The target is a polyketide cyclase from Pseudomonadota.

Target sequence: MTNKEIALDFFKECEEGKGWAGCQEYCAPDATFSCQAEALEGVDTLEAYTDWMQGLYEYMPNAGYETKSISTNEDVSHVSVYAVFTGTHTHEGGPVPPTGKSVRTDYVYVMELSGGRISHLTKIWNSAEAFKQAGWVD

Starting binder sequence: SRFRRAALRFLEENGLKPTDRLADAIVYVARSPARETSFRALRQLLILINLPSREILREFDRFFRRLAAEVDAE

Predicted complex (target, then binder):
């Protein structure tokens, strides 16, 4: 599989909420994660991040995504995906009672590959906007 | 309720924003049958609103465990 194919397969499994169990085959076992969004403070492994994504489906079971663009650097050691997340807070498991509100938020994954496996994921995302749309903050 | 007042007191004593909405969220999560998942989401909400130090987050975790135990005893 090419680096681009590996990254896009990981992206699909992660965004479909498959958790680390569904994502780990594409990743180095010690793969790292970073995101400057406050909602992901302290999430620093790819395992923790993929399980966080899985957890979203508990209270937004209609969660989904819309891929907008896919880009790479010259040697394809970095694969980037610009997408839009969608979901509605209809179920228990969130930080407040179900709000019935929907989110539609932009994000970017930048996946770094080494030895044919993802070694690091940087997420660019505005969690404050997502939480506002979800009705969790004003 | 006494739980809501305890949550407000904890927030104020630790330099966190003591809003009714956040206190209600804390009590809601303490009573939730999905408490473990909801608590993870609540911690993320607290971080977003307050940017607490790691020490304050540890104090919040301890406070929440005590609050949840009191809720279960009721």
């Amino acid at each position: 599989m090419t680096n681009k194919e590996i990254a896009l397969d990981f992206f699909k499994e992660c965004e479909e909420g498959k958790g680390w169990a569904g994502c780990q085959e594409y990743c180095a076992p010690d793969a790292t994660f970073s995101c400057q969004a406050e909602a992901l403070e302290g999430v620093d492994t790819l395992e923790a991040y993929t399980d966080w994504m899985q957890g979203l489906y508990e209270y937004m079971p209609n969660a989904g995504y819309e891929t907008k663009s896919i880009s790479t650097n010259e040697d394809v050691s970095h694969v980037s995906v610009y997408a839009v997340f969608t979901g509605t807070h209809t179920h228990e498991g969130g930080p407040v009672p179900p709000t019935g509100k929907s989110v539609r938020t932009d994000y970017v994954y930048v996946m770094e590959l080494s030895g044919g496996r993802i070694s690091h994921l940087t997420k660019i995302w505005n969690s404050a906007e997502a939480f506002k749309q979800a009705g969790w903050v004003d | 309720s006494r739980f809501r007042r305890a949550a407000l007191r904890f927030l104020e004593e630790n330099g966190l924003k003591p809003t009714d909405r956040l206190a209600d969220a804390i009590v809601y999560v303490a009573r939730s049958p999905a408490r473990e998942t909801s608590f993870r989401a609540l911690r993320q909400l607290l971080i977003l609103i307050n940017l607490p130090s790691r020490e304050i987050l540890r104090e919040f975790d301890r406070f929440f465990r005590r609050l949840a135990a009191e809720v279960d005893a009721e």

All structures and outcomes here were predicted by computer, and none was tested in the laboratory.

The first variant, R21A with A25G, ranked far worse than the starting design. In the binder's second helix, Arg21 had formed a salt bridge with target Asp138 and a hydrogen bond to the backbone of target Gly135. Alanine kept neither, while glycine at 25 only grazed target Pro95. Losing the arginine was the likelier cost, although glycine also tends to destabilize helices.

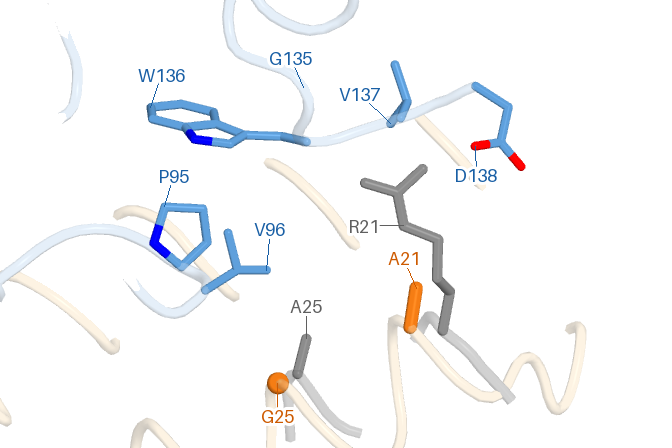
R21A and A25G near target Pro95, Gly135 and Asp138, with old side chains in gray, new ones in orange and target residues in blue. The close-ups each come from a single predicted structure, whose polar contacts are dashed; the discussion ignores those that don't recur across predictions.

A25V with Y28R underperformed badly in silico, and the binder could no longer be placed reliably. Its Tyr28, also in the second helix, had lain against the target's Pro95, Val96 and Pro97 and hydrogen-bonded to target Glu92. Aromatic rings stack well on prolines, so a flexible, charged arginine may have been a poor substitute, though the larger residue at 25 could also have interfered.

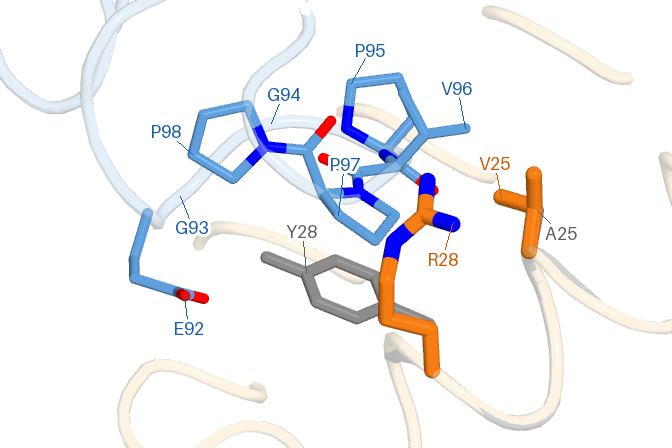
Y28R and A25V, laid onto the earlier pose, beside target Glu92 to Pro98.

The predicted effect of T37E with L51I was strongly negative. Thr37, in the binder's third helix, had hydrogen-bonded to target Glu58 and touched target Gly93. Glutamate kept only the contact with Glu58, plausibly an unfavorable meeting of two acids. In a binder loop, Ile51 lost leucine's faint contact with target Glu38.

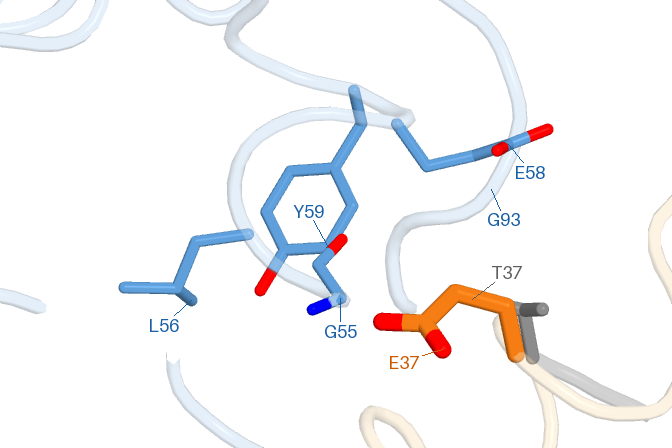
T37E with target Gly55, Glu58, Tyr59 and Gly93.

Y28I, made alone, was predicted to impair binding severely and left the binder's placement uncertain. Isoleucine is hydrophobic, but it has neither a flat ring for the target's Pro95 to Pro97 stretch nor a hydroxyl for target Glu92. Hydrophobicity alone apparently did not suffice here.

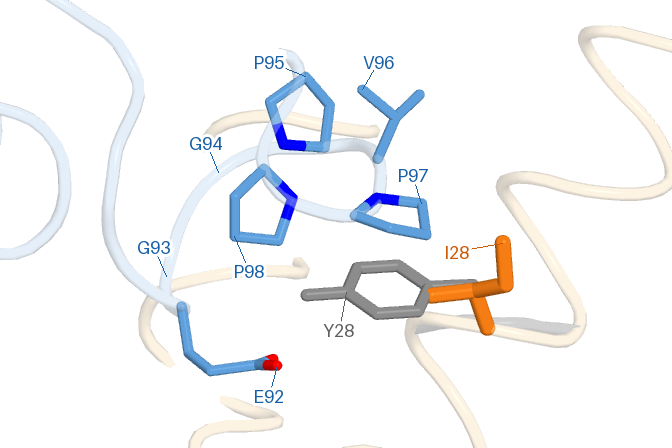
Y28I, laid onto the earlier pose, beside target Glu92 to Pro98.

Y28F with R40D also ranked far below the running best, still the starting design. Phenylalanine preserved the contacts with target Pro95, Val96 and Pro97 but lost the hydrogen bond to Glu92. Binder Arg40 had brushed target Asp51, and aspartate made no lasting contact. The ring seemed sufficient to hold the pose, and the penalty could have come from the missing hydroxyl, the charge reversal near an acid, or both.

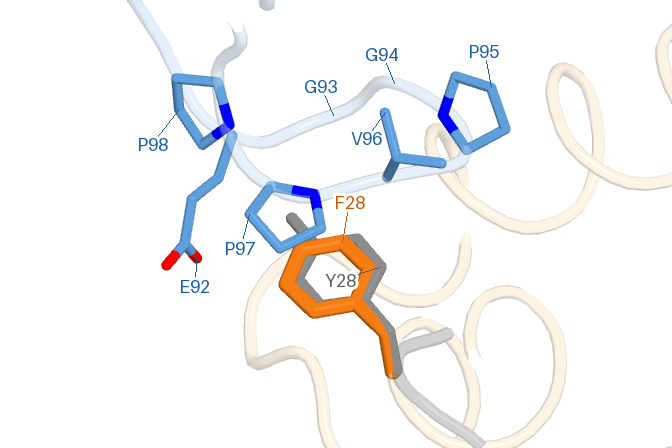
Y28F with target Glu92, Pro95, Val96 and Pro97.

Q44Y was expected to reduce affinity sharply. Gln44, in the binder's third helix, had hydrogen-bonded to target Trp52 and the backbone of target Ala39. Tyrosine kept the bond to Trp52 and reached target Phe131, but gave up the backbone bond. Its rigid ring may have been too bulky for this site.

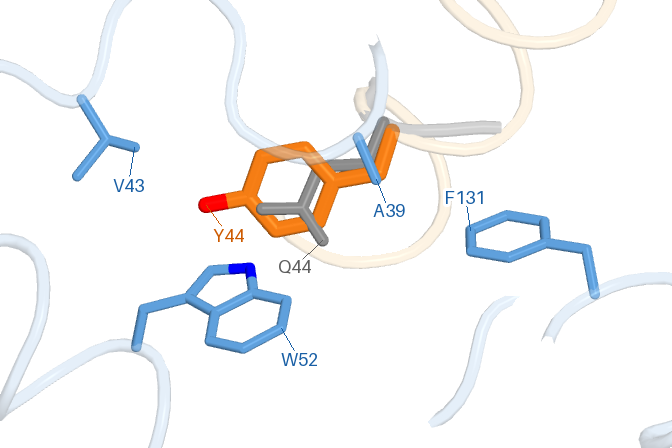
Q44Y with target Ala39, Val43, Trp52 and Phe131.

Y28V with L42Q ranked much worse and yielded no dependable model of the complex. Binder Leu42 had only skimmed target Pro95, whereas Tyr28 had covered that stretch of loop. The glutamine's share was unknown, but every non-aromatic replacement at 28 had now coincided with an uncertain pose.

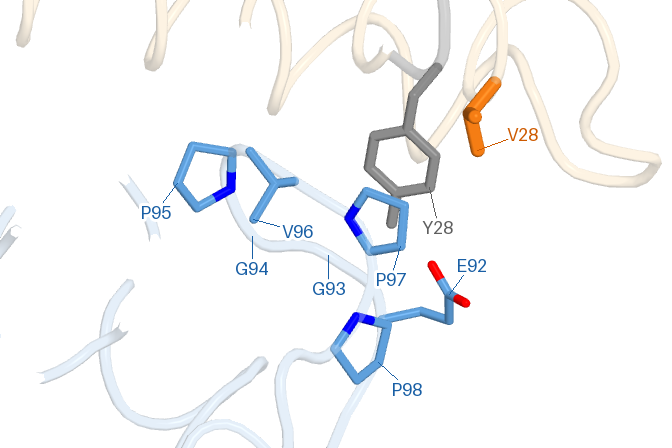
Y28V with target Glu92 to Pro98.

Q44V with I47R underperformed by a wide margin in silico. Binder Val44 touched target Glu38, Ala39 and Phe131 but could not make glutamine's hydrogen bonds. Binder Arg47 replaced isoleucine's nonpolar contacts with a salt bridge to target Glu41 and a hydrogen bond to the backbone of Glu38. Meanwhile, binder Thr37 came away from target Glu58 and Gly93, so the new charge pairing may have been outweighed by losses elsewhere.

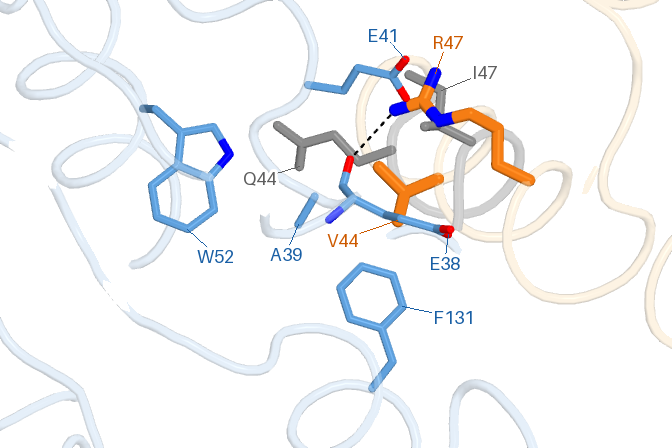
Q44V and I47R with target Glu38, Ala39, Glu41, Trp52 and Phe131.

T19V ranked worse. Neither threonine nor valine at this binder loop position made lasting contact with the target, and the only gain was between binder Ala34 and target Glu92. The contacts did not explain the decline.

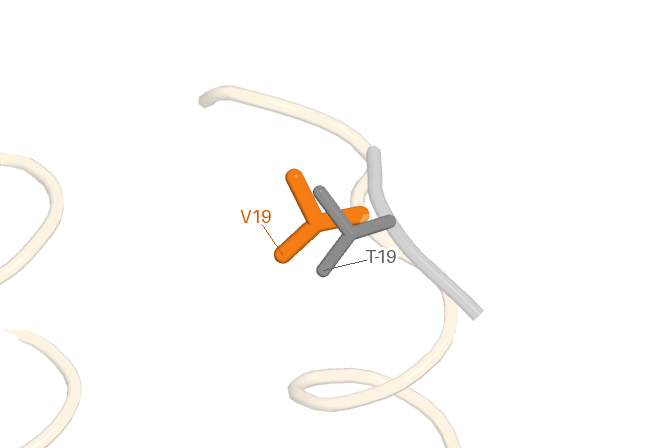
T19V, with no target residue near enough to be drawn.

A34K with I47A was predicted to improve binding and became the running best. In the loop before the binder's third helix, Ala34 had scarcely reached the target. Lysine lay against target Glu92 and Gly93 and hydrogen-bonded to the backbones of Glu58 and Glu92, a sensible fit for a long, positive side chain between acidic residues. Binder Ala47 gave up most of isoleucine's contact, and binder Gln44 lost its bond to target Ala39. The lysine offered the more visible explanation, but neither edit was tested alone.

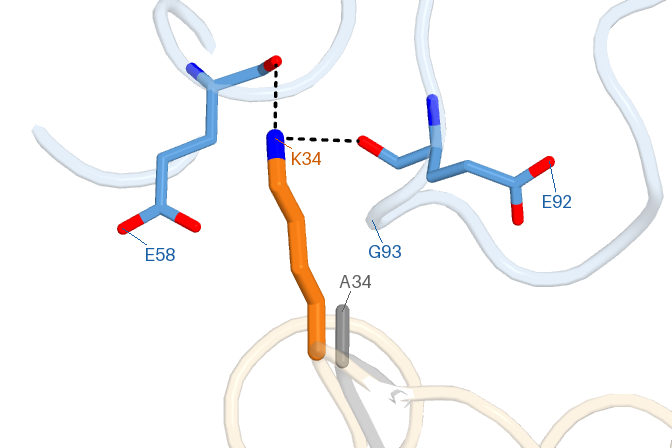
A34K with target Glu58, Glu92 and Gly93.

Added to that design, L48V outperformed it in silico and was carried forward. In the binder's third helix, Leu48 had been resting on target Ala128 and Phe131. Valine kept these contacts and also met target Glu38 and Ala39. Elsewhere, binder Lys34 gained a salt bridge with target Glu58, and binder Gln44 reached Phe131. The shorter side chain may have let the helix settle more snugly.

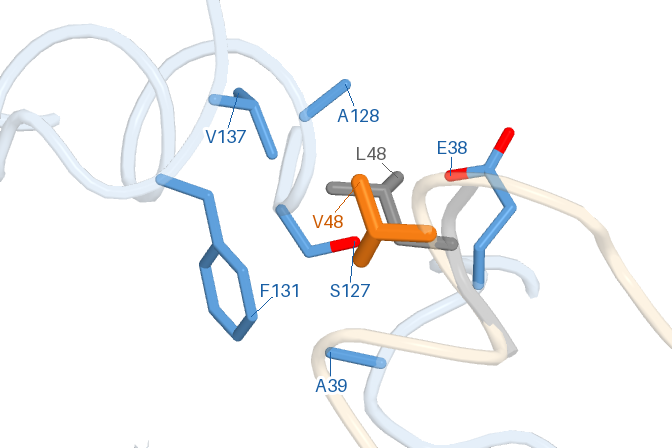
L48V with target Glu38, Ala39, Ala128 and Phe131.

For K34R with V48M, the predicted effect was large and negative. Binder Arg34 retained the salt bridge with target Glu58 but lost lysine's hydrogen bonds to the target backbone. Binder Met48 kept valine's contacts and extended to target Ser127. Preserving charge and adding contact were not enough, perhaps because both new side chains needed more room.

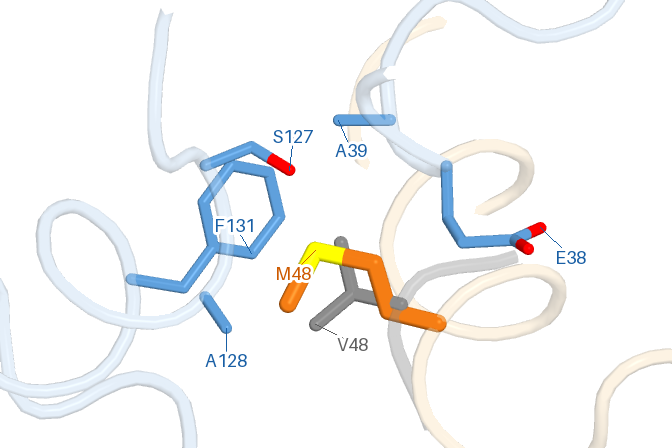
V48M with target Glu38, Ala39, Ser127, Ala128 and Phe131.

S38D with R40H was expected to reduce affinity greatly. Ser38, in the binder's third helix, had hydrogen-bonded to the backbones of target Gly93 and Gly94. Aspartate lost those bonds and brought a negative charge close to target Glu58, while binder His40 only grazed target Trp52. The binder's Tyr28 and Lys34 also lost their hydrogen bonds to target Glu92. Charge repulsion may have unsettled this whole region.

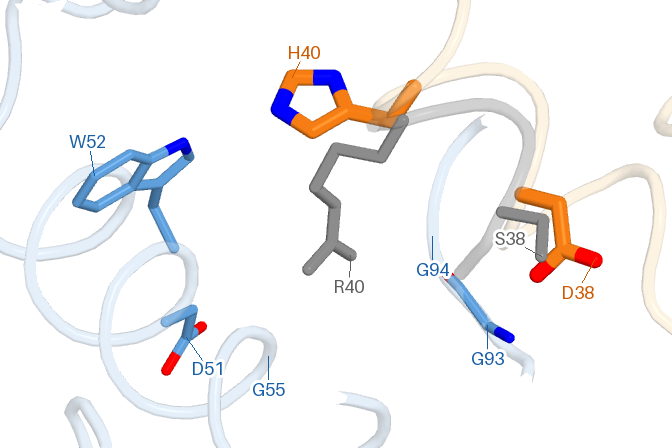
S38D and R40H with target Asp51, Trp52, Gly55, Gly93 and Gly94.

L45V ranked about level with the running best and was not kept. Like leucine, valine at this third-helix position touched target Pro95, Phe131 and Trp136. Binder Arg21 gained contact with target Val137, while binder Val48 lost contact with Glu38. This hydrophobic patch appeared to accept either side chain.

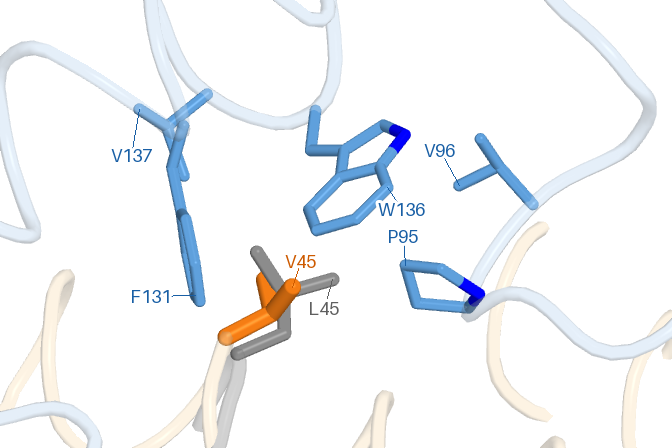
L45V with target Pro95, Phe131 and Trp136.

K34S with A41N was predicted to impair binding markedly. Binder Ser34 kept none of lysine's contacts. Binder Asn41 stayed against target Gly94 and Pro95, as alanine had, and added hydrogen bonds to the backbones of Gly93 and Gly94. However, the binder shifted, forming some new polar contacts while its Arg21 lost the bond to target Gly135 and its Thr37 left target Glu58. Either the missing lysine or crowding at 41 could have moved it.

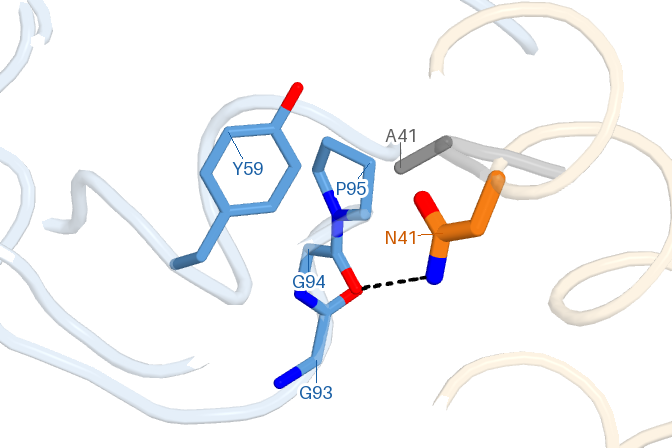
A41N with target Tyr59, Gly93, Gly94 and Pro95.

S38A with Q44S was expected to enhance affinity and became the new running best. Binder Ala38 gave up serine's side-chain hydrogen bonds but kept the backbone-to-backbone bond with target Gly93. Binder Ser44 held the hydrogen bond to target Trp52 and restored the one to the backbone of Ala39. New contacts joined binder Ala41 to target Tyr59, binder Arg54 to target Asp44 through a salt bridge, and binder Leu57 to target Glu41, although contact with target Glu92 loosened. Together, the smaller side chains may have allowed a closer approach.

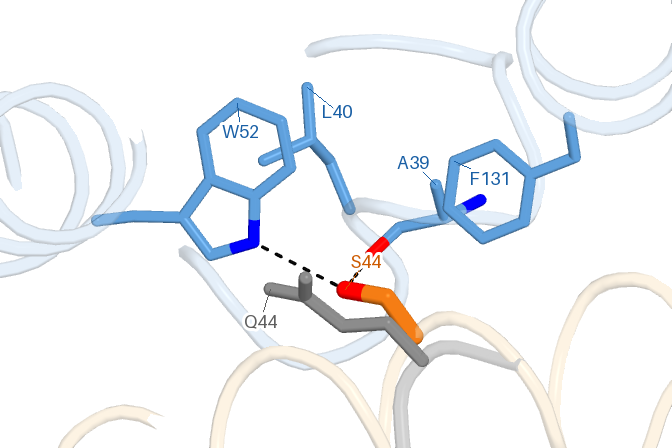
Q44S with target Ala39, Leu40, Trp52 and Phe131.

V29Q with T37H ranked far worse. In the binder's second helix, Gln29 kept valine's contact with target Pro95 and added hydrogen bonds to the backbones of Gly94 and Pro95. But where binder Thr37 had nestled against target Gly55, Glu58 and Tyr59, histidine touched only Glu58, and binder Lys34 lost contact with target Gly93. The added bulk may have pried this region apart.

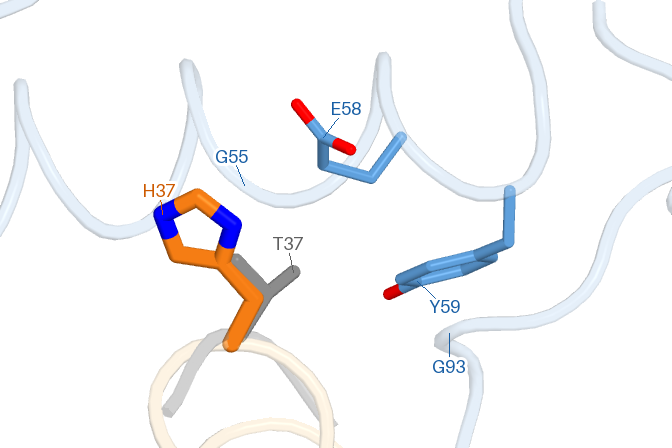
T37H with target Gly55, Glu58, Tyr59 and Gly93.

A25E with A47V underperformed heavily in silico. Both binder alanines had made only glancing contact. Glu25 now pressed against target Val96, and Val47 against target Glu38 and Glu41, while binder Leu57 lost its contact with Glu41. The contacts gave no clear explanation, though an acid beside a nonpolar residue could have been costly.

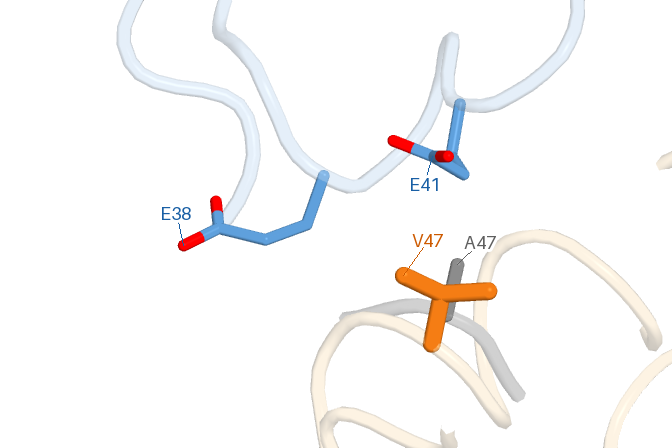
A47V with target Glu38 and Glu41.

V29M had a strongly negative predicted effect. Methionine touched target Pro95 just as valine had, but binder Thr37 lost contact with target Gly55 and Tyr59, and binder Ala38 lost its backbone bond to target Gly93. The longer side chain probably disturbed the fit against the target loop.

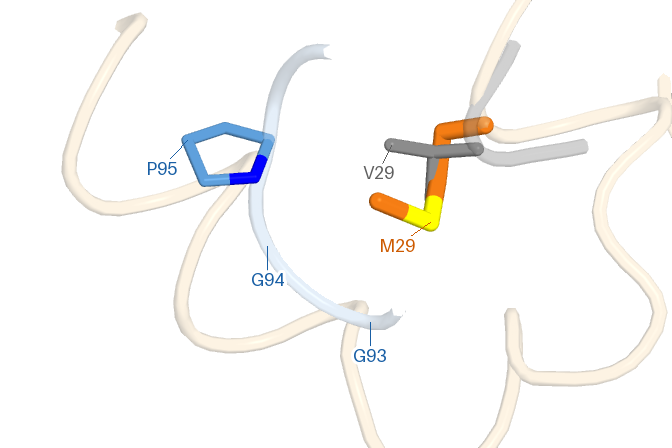
V29M with target Gly93, Gly94 and Pro95.

The best design overall carried A34K, S38A, Q44S, I47A and L48V. It ranked far better than the start, and its interface was predicted with confidence.

Final binder sequence: SRFRRAALRFLEENGLKPTDRLADAIVYVARSPKRETAFRALRSLLAVINLPSREILREFDRFFRRLAAEVDAE

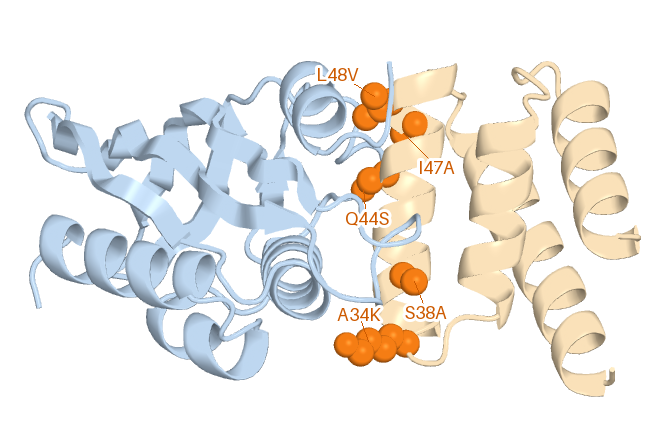
The final complex, with the target in pale blue, the binder in pale orange and the side chains that differ from the start as orange spheres.

For this target, the predictions favor a binder that fits closely around the loop from Glu92 to Pro97. On the binder, that means an aromatic ring at 28, preferably tyrosine to reach target Glu92, a compact valine at 29, and arginine at 21 for target Gly135 and Asp138. Near target Glu58 and Gly93, they favor lysine at binder position 34, threonine at 37 and small residues at 38 and 41. Further along the third helix, the preferred side chains are a small hydrogen-bonding one at 44 for target Ala39 and Trp52, leucine or valine at 45 for target Pro95, Phe131 and Trp136, alanine at 47, and valine at 48 for target Ala128 and Phe131.

The predictions disfavor removing the ring at binder position 28, placing acids near target Glu58, and adding bulk at binder positions 29, 37 or 44. Many of these preferences rest on paired edits and remain tentative. Across the variants, extra contacts at one residue often came with losses at others, so the modelled fit of the whole interface is the better guide.